Antibody Fv variants against a Bacteroidota helix-turn-helix protein

The Fv covers a mostly helical surface of a helix-turn-helix domain-containing protein from Bacteroidota: one central helix, the loop that follows it, and residues near both ends of the chain. All structures and effects described here are computed predictions, and real binding may differ.

Target: MNIQTANTLFDQGVFSAMYKAGFITAKVFTYREIYLWVHAQVQTRHITKNQAVSEAATKFDKDERTVWRALNSFTA

Starting Fv: VH: QVQLVQSGAEVKKPGSSVKVSCKASGYNFAISPMHWVRQAPGQGLEWIGVISALYDQKAYNQKFKGRATITADKSTSTAYMELSSLRSEDTAVYYCARSPLYDNIDSRDMDVWGQGTLVTVSS VL: QIQLTQSPSSLSASVGDRVTITCSASSSGSYLYWYQQKPGKAPKAWIYKTSNLQSGVPSRFSGSGSGTDYTLTISSLQPEDFATYYCQQYETNYTTFGGGTKVEIK

Predicted complex (target, then binder):
């Protein structure tokens, strides 16, 4: 699913309801948070995606592979 | 419909301040960056700065650093640009413009613009 | 900071003409963006990421380029294409516009 669809479902409480029902794990919330933070850095600071991924890995205490997986999880 | 509606025209004296508002609707205001751009009469476009409301993260054109303050109120989906110590050369139309949230994080166009706010600085 | 130089600053052309305007960057940068502005109106997003037309932009428009040199081309000028066109790029903590190219009908 793309990020626009994911944000719509998040705002409607769909992911929260599915999580409480046991259909999904917390990964979607963590990956969306990483995506939005990286997006904000790239869009406002005009830094490279690689630089933003490196900073996100530190901020979220993840390896860079996990950060890239989060970014790739919301590409159509 | 995505819309950006700006506050009305203002006439100001040199040395005063102006605060222009930009109310957003039809999209998630917090996650899409908002730019401020001005255009003096008969002149080109000049970028002032940008804000990401979700993280209160900002960048400014160095020319305006110290005089411009860009803020956002997520609860009202409204962005503000305040310019202090006004001079006659600050007479311009001030625009807000959003950058959309793309699947490709690298995109940075300003796809939707407000109608503009004329600020006239005269003695 | 990147400087964008548009050429020409203005031009006059007839309906049906092929029109090309250029945007040259002082250094190699990001993707290039184009905006159309008519008198008394806000700019409209026109071309994004160098060559992609915004929704509703006629197919007679095209964008190309790489590195420091970019073009916007109108294959067959129409009366509604009378406007000023601005290029835009970004760099770390900065966004800049070209000086504009005014397209007038002869």
């Amino acid at each position: 699913m793309n990020i626009q669809t994911a944000n719509t479902l998040f705002d409607q409480g769909v992911f929260s309801a599915m999580y409480k029902a046991g259909f999904i794990t917390a990964k979607v919330f963590t990956y969306r948070e990483i995506y939005l933070w990286v997006h904000a850095q790239v869009q406002t600071r005009h830094i490279t995606k690689n630089q933003a991924v490196s900073e996100a890995a530190t901020k979220f205490d993840k390896d860079e592979r996990t950060v890239w997986r989060a970014l790739n999880s919301f590409t159509a | 419909q995505v819309q950006l509606v700006q506050s009305g025209a203002e006439v100001k004296k040199p040395g005063s301040s102006v605060k222009v508002s930009c109310k957003a609707s039809g999209y998630n205001f917090a996650i899409s960056p908002m730019h401020w751009v001005r255009q003096a009469p008969g002149q080109g476009l000049e970028w002032i700065g940008v804000i990401s409301a979700l993280y209160d993260q900002k960048a400014y054109n160095q020319k305006f650093k110290g005089r411009a303050t860009i803020t956002a109120d997520k609860s009202t989906s409204t962005a503000y640009m305040e310019l202090s110590s006004l001079r006659s050369e600050d007479t311009a139309v001030y625009y807000c413009a959003r950058s959309p949230l793309y699947d490709n994080i690298d995109s940075r166009d300003m796809d939707v613009w407000g109608q503009g706010t004329l600020v006239t600085v005269s003695s | 900071q990147i400087q964008l130089t548009q050429s020409p600053s203005s031009l006059s052309a007839s309906v049906g003409d092929r029109v090309t305007i250029t945007c040259s960057a002082s250094s190699s940068g990001s993707y290039l963006y184009w905006y159309q502005q008519k008198p008394g109106k806000a700019p409209k997003a026109w071309i994004y990421k160098t060559s992609n037309l915004q929704s509703g932009v006629p197919s007679r428009f095209s964008g190309s380029g790489s590195g420091t040199d970019y073009t916007l081309t109108i294959s067959s000028l129409q009366p509604e294409d009378f406007a000023t066109y601005y290029c835009q790029q970004y760099e770390t903590n900065y966004t800049t516009f070209g000086g504009g190219t005014k397209v007038e009908i002869k």

Numbering is sequential along each chain and follows no antibody scheme. Each round modifies the baseline, the best design up to that point.

1. Heavy-chain Asp103→Gly and Asn104→Trp change CDR-H3 together. Asp103 rests against target Asn2 and hydrogen-bonds through its backbone to target Tyr35, while Asn104 grazes target Lys49. The pair is predicted to be deleterious and is dropped. No reliable binding pose emerges, so added flexibility and added bulk both remain possible causes.

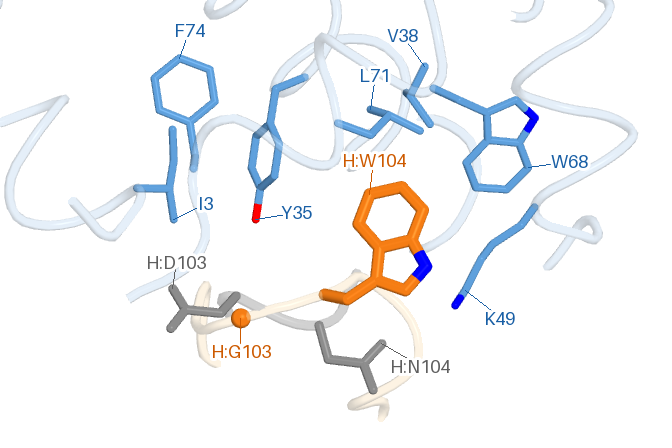
Heavy-chain Asp103→Gly and Asn104→Trp near target Tyr35 and Lys49, with old side chains gray, new ones orange and target residues blue. Dashes in these pictures mark polar contacts in a single prediction; the text counts only contacts that most of the models share.

2. Light-chain Asn93→Asp alters a CDR-L3 residue whose backbone hydrogen-bonds to that of target Arg45. The replacement is predicted to be neutral, and the baseline stands. Asp93 gives up that bond and lies against target His46, with no evident benefit from placing a negative charge near the arginine.

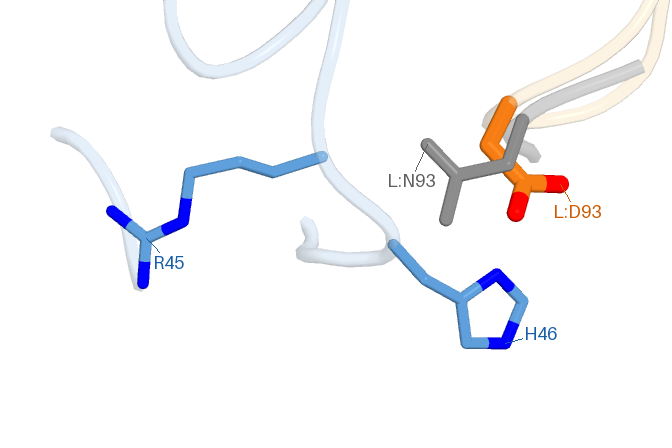
Light-chain Asn93→Asp, overlaid beside target Arg45 and His46.

3. Heavy-chain Arg108→Tyr replaces a CDR-H3 residue that contacts target Val42 and His46, hydrogen-bonding to the valine's backbone and to the histidine. The calculation favors neither version, so arginine stays. Tyrosine packs against target Val42, Gln43 and His46, which may offset the lost bonds.

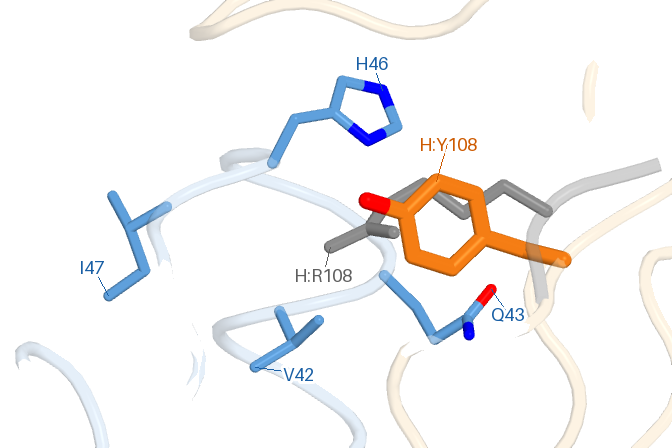
Heavy-chain Arg108→Tyr with target Val42, Gln43 and His46.

4. Heavy-chain Leu54→Tyr and Leu101→Tyr enlarge two side chains. Leu54 in CDR-H2 touches target Leu36; Leu101 in CDR-H3 touches target Ile3 and His39, with a backbone hydrogen bond to Gln4. The variant comes out behind in the prediction and is set aside. Its placement is uncertain; either ring, or both, may be too large.

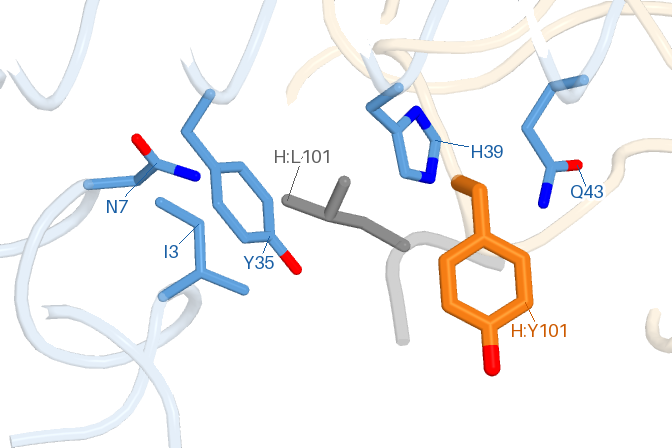
Heavy-chain Leu101→Tyr, overlaid near target Ile3, Asn7 and His39.

5. Light-chain Asn93→Gly removes the side chain from the residue bonded to the backbone of target Arg45. This is strongly favored by the calculation and becomes the baseline. Glycine only brushes target Val42, Arg45 and His46, but contacts shift elsewhere. Heavy-chain Ala59 meets target Thr44, heavy-chain Asp103 reaches target Thr75, and heavy-chain Arg108 bonds to the backbone of target Gln43, while hydrogen bonds from heavy-chain Tyr55 and Asp103 disappear. Glycine's small size and flexibility plausibly let the whole Fv settle differently.

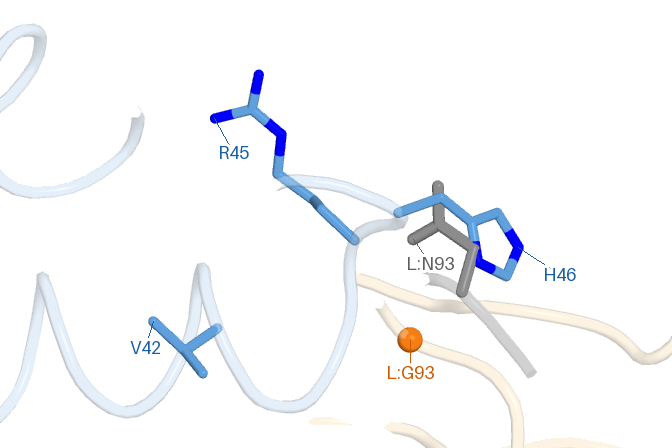
Light-chain Asn93→Gly, overlaid beside target Val42, Arg45 and His46.

6. Heavy-chain Tyr102→Ser shrinks a CDR-H3 residue whose backbone hydrogen-bonds to target Tyr35. It is expected to hurt greatly, and the baseline is unchanged. Serine keeps the bond, so the contacts do not explain the loss.

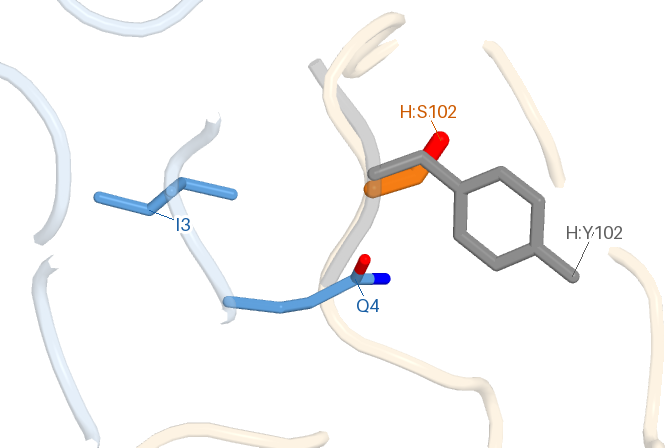
Heavy-chain Tyr102→Ser near target Ile3 and Gln4.

7. Heavy-chain Tyr55→Phe takes the hydroxyl off a CDR-H2 ring lying against target Trp37 and Ala40. The prediction is essentially level, and tyrosine is retained. Phenylalanine contacts target Glu33, Leu36 and Trp37, with gains and losses elsewhere, suggesting that the hydroxyl is dispensable.

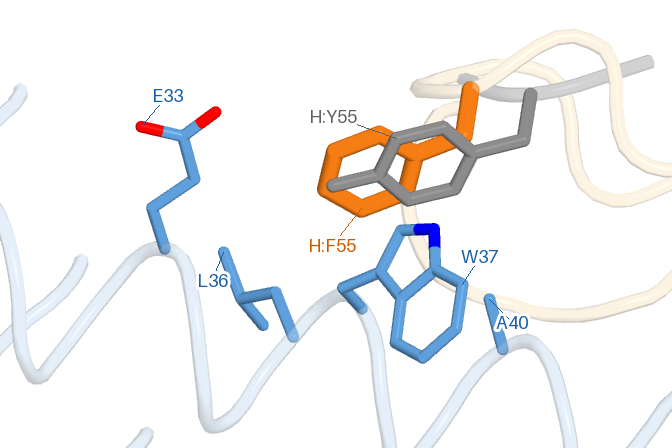
Heavy-chain Tyr55→Phe with target Glu33, Leu36, Trp37 and Ala40.

8. Heavy-chain Ser52→Leu is paired with heavy-chain Tyr102→Ser. Ser52 in CDR-H2 scarcely reaches target Ala40 and Thr44, and Tyr102 has its backbone bond to target Tyr35. The pair comes out ahead in the prediction, and both replacements enter the baseline. Leu52 packs against target Ala40, Ser102 preserves the bond, and light-chain Tyr94 gains a hydrogen bond to target His46. Comparison with round 6 points to leucine as the source of the gain, probably because it fills space over the small, nonpolar alanine.

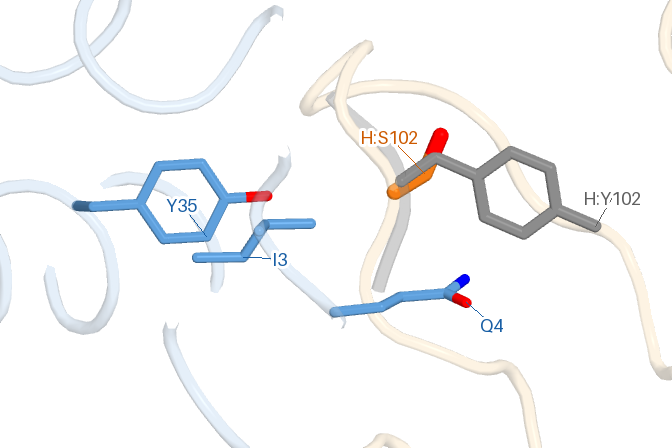
Heavy-chain Tyr102→Ser with target Ile3, Gln4 and Tyr35.

9. Heavy-chain Ile31→Ser shortens a CDR-H1 side chain that sits against target Asn7 and Leu36. The calculation disfavors it, so isoleucine remains. Serine makes only glancing contact with target Asn7 and His39, and the likely cost is the loss of nonpolar cover over Leu36.

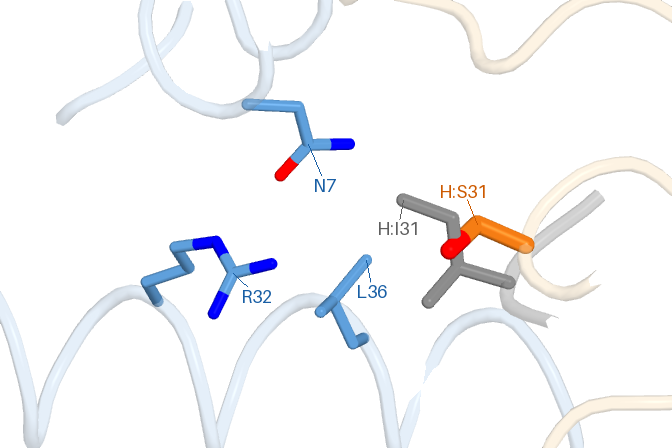
Heavy-chain Ile31→Ser near target Asn7, Arg32 and Leu36.

10. Heavy-chain Val50→Gln lengthens a CDR-H2 residue in light contact with target Gln43 and Thr44. It is predicted to be strongly deleterious and is not kept. Glutamine hydrogen-bonds to the backbone of target Gln43, but heavy-chain Pro33 loses target His39 and Gln43, and heavy-chain Ile105 loses target Tyr35. Accommodating one polar bond appears to disrupt more valuable packing.

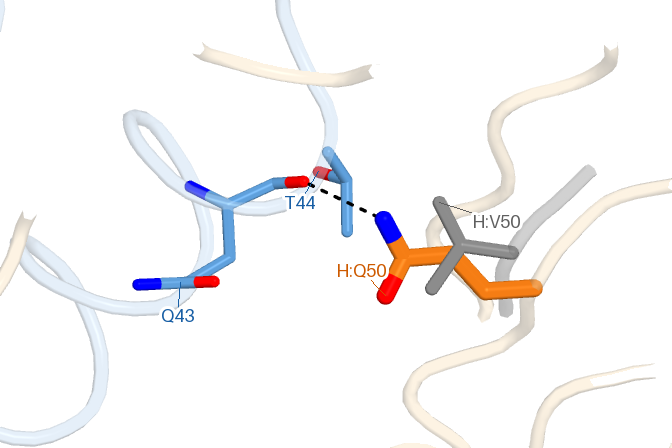
Heavy-chain Val50→Gln beside target Gln43 and Thr44.

11. Heavy-chain Tyr55→Leu substitutes a branched aliphatic group for the ring on target Trp37 and Ala40. The variant falls far behind in the prediction and is discarded. It has no dependable pose, but the tolerance of phenylalanine suggests that this site needs a flat aromatic surface.

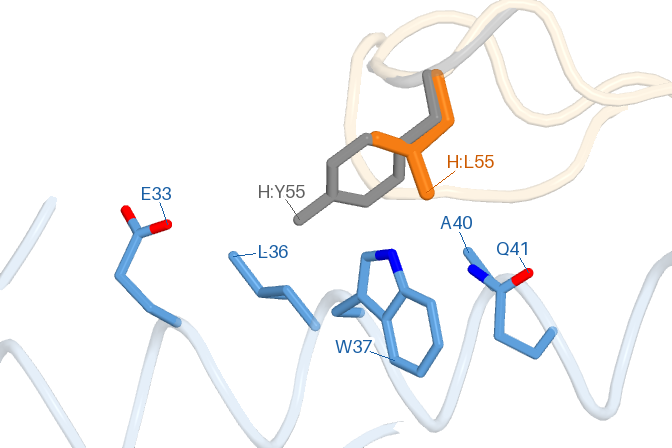
Heavy-chain Tyr55→Leu, overlaid near target Leu36, Trp37 and Ala40.

12. Heavy-chain Ser32→His changes a CDR-H1 residue with no consistent target contact. The replacement is predicted to be beneficial and joins the baseline. Histidine just grazes target Asn7, while heavy-chain Ile31 loses that residue and heavy-chain Leu101 loses target His39. These contacts leave the gain unexplained.

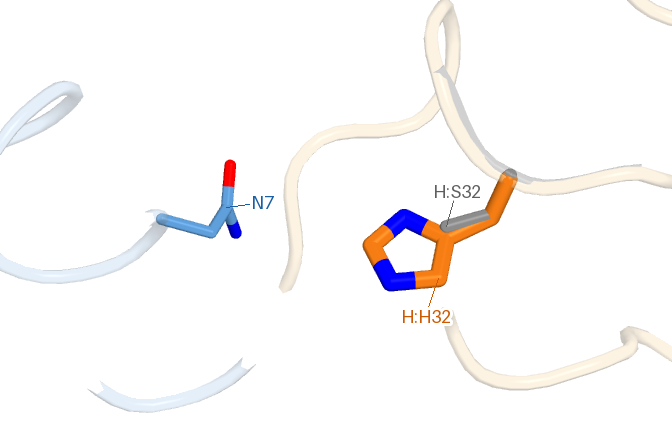
Heavy-chain Ser32→His beside target Asn7.

13. Heavy-chain Leu54→Ile moves the branch point of a side chain resting on target Leu36. The predicted effect is neutral, and leucine stays. Isoleucine hardly reaches Leu36, so close packing from this position seems nonessential.

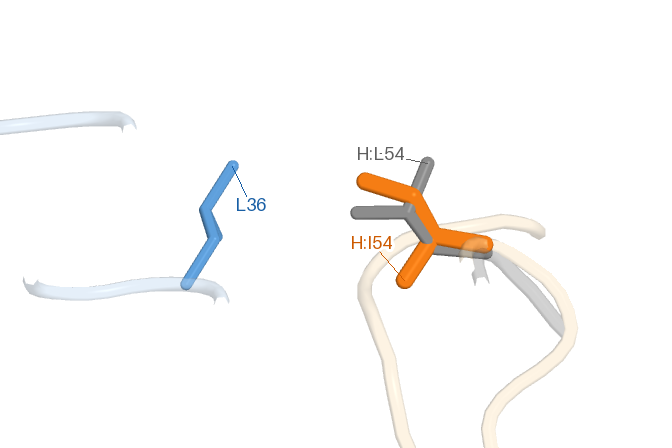
Heavy-chain Leu54→Ile beside target Leu36.

14. Heavy-chain Ser102→Phe and Asp106→Met make CDR-H3 more hydrophobic. Ser102 bonds through its backbone to target Tyr35, and Asp106 forms a salt bridge with target Lys49. The pair is strongly disfavored by the calculation and is dropped. No clear pose results. Methionine cannot form the salt bridge, and earlier baselines accommodate a ring at position 102, so the lost charge is a plausible cause, though it is not tested alone.

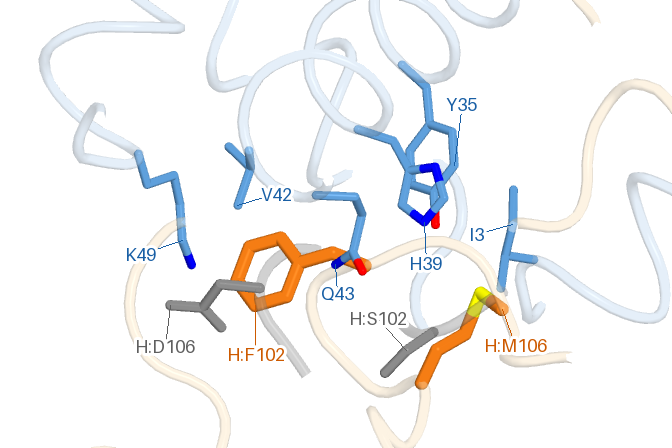
Heavy-chain Ser102→Phe and Asp106→Met, overlaid near target Tyr35 and Lys49.

15. Heavy-chain Tyr55→Trp accompanies light-chain Gly93→Val. The tyrosine contacts target Trp37 and Ala40, and the glycine skims target Val42, Gln43, Arg45 and His46. Together they are expected to hurt severely, and neither is kept. The Fv adopts a different pose, with Trp55 on target Met1, Phe15, Ile24 and Val28, and Val93 at target Ala21 through Phe23. Extra bulk at either position may obstruct the original fit.

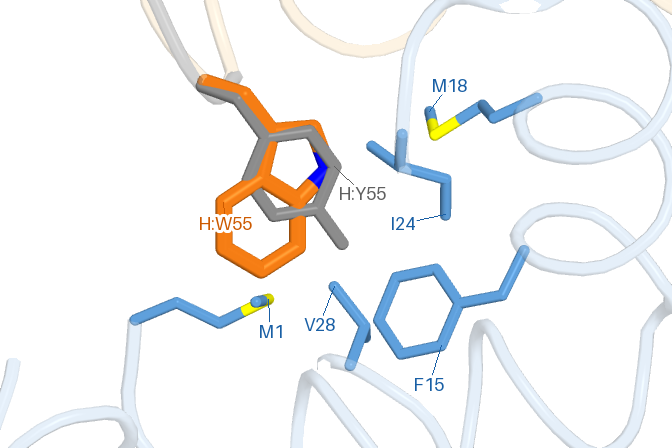
Heavy-chain Tyr55→Trp, overlaid near target Met1, Phe15, Ile24 and Val28.

16. Heavy-chain Leu101→Phe puts a ring where leucine now touches target Ile3 and Asn7. It comes out far behind in the prediction, leaving the baseline intact. As in round 4, an aromatic residue here coincides with uncertain placement, suggesting limited room.

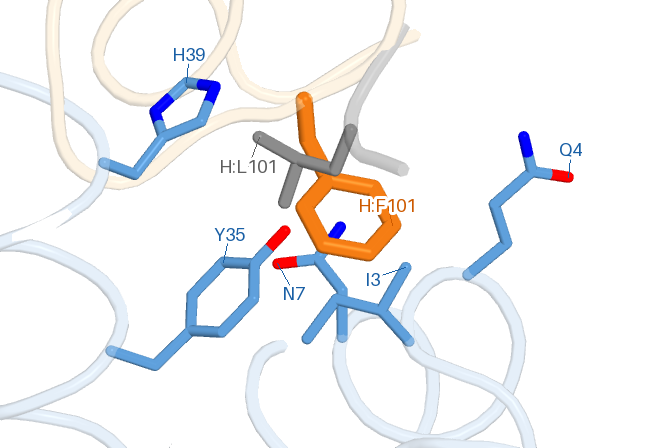
Heavy-chain Leu101→Phe, overlaid near target Ile3, Asn7 and Tyr35.

17. Heavy-chain Asp103→Leu replaces a residue that now hydrogen-bonds to the backbone of target Ile3 and touches Thr75. This is predicted to be deleterious, so aspartate stays. Leucine contacts target Asn2 and Thr75, but its side chain cannot accept a hydrogen bond, which probably outweighs the added packing.

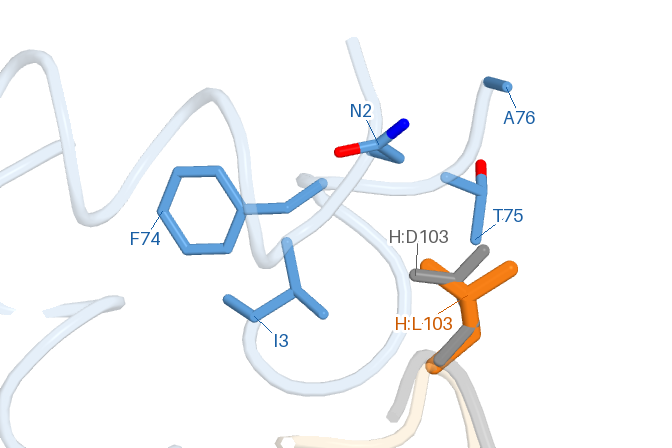
Heavy-chain Asp103→Leu with target Asn2, Ile3 and Thr75.

The best design overall is the baseline from round 12, carrying heavy-chain Ser32→His, Ser52→Leu and Tyr102→Ser with light-chain Asn93→Gly. It comes out far ahead of the start in the prediction, with a confidently modelled interface.

Final Fv: VH: QVQLVQSGAEVKKPGSSVKVSCKASGYNFAIHPMHWVRQAPGQGLEWIGVILALYDQKAYNQKFKGRATITADKSTSTAYMELSSLRSEDTAVYYCARSPLSDNIDSRDMDVWGQGTLVTVSS VL: QIQLTQSPSSLSASVGDRVTITCSASSSGSYLYWYQQKPGKAPKAWIYKTSNLQSGVPSRFSGSGSGTDYTLTISSLQPEDFATYYCQQYETGYTTFGGGTKVEIK

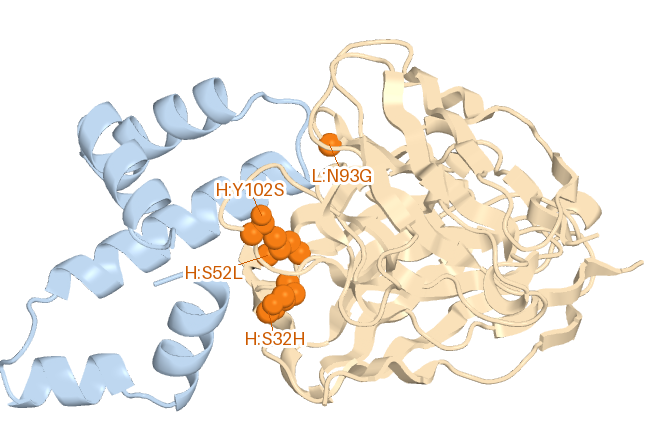
The final complex, with the target pale blue, the binder pale orange and side chains that differ from the start as orange spheres.

Along the target's central helix, the predictions favor nonpolar packing from the heavy chain: Ile31 on Leu36, Pro33 on His39 and Gln43, Leu52 on Ala40, and tyrosine or phenylalanine at position 55 on Trp37. In CDR-H3 they favor leucine at 101 and aspartate at 103 beside target Ile3. The modelled interface also rests on heavy-chain Ile105 against target Tyr35, Val38 and His39, and on heavy-chain Asp106 paired with target Lys49. Glycine is preferred at light-chain position 93, facing the target loop, and histidine at heavy-chain position 32, while heavy-chain positions 54 and 108 allow some variation. The heavy-chain choices that the predictions advise against are serine at 31, glutamine at 50, leucine at 55 or 103, a ring at 101, and serine at 102 without Leu52.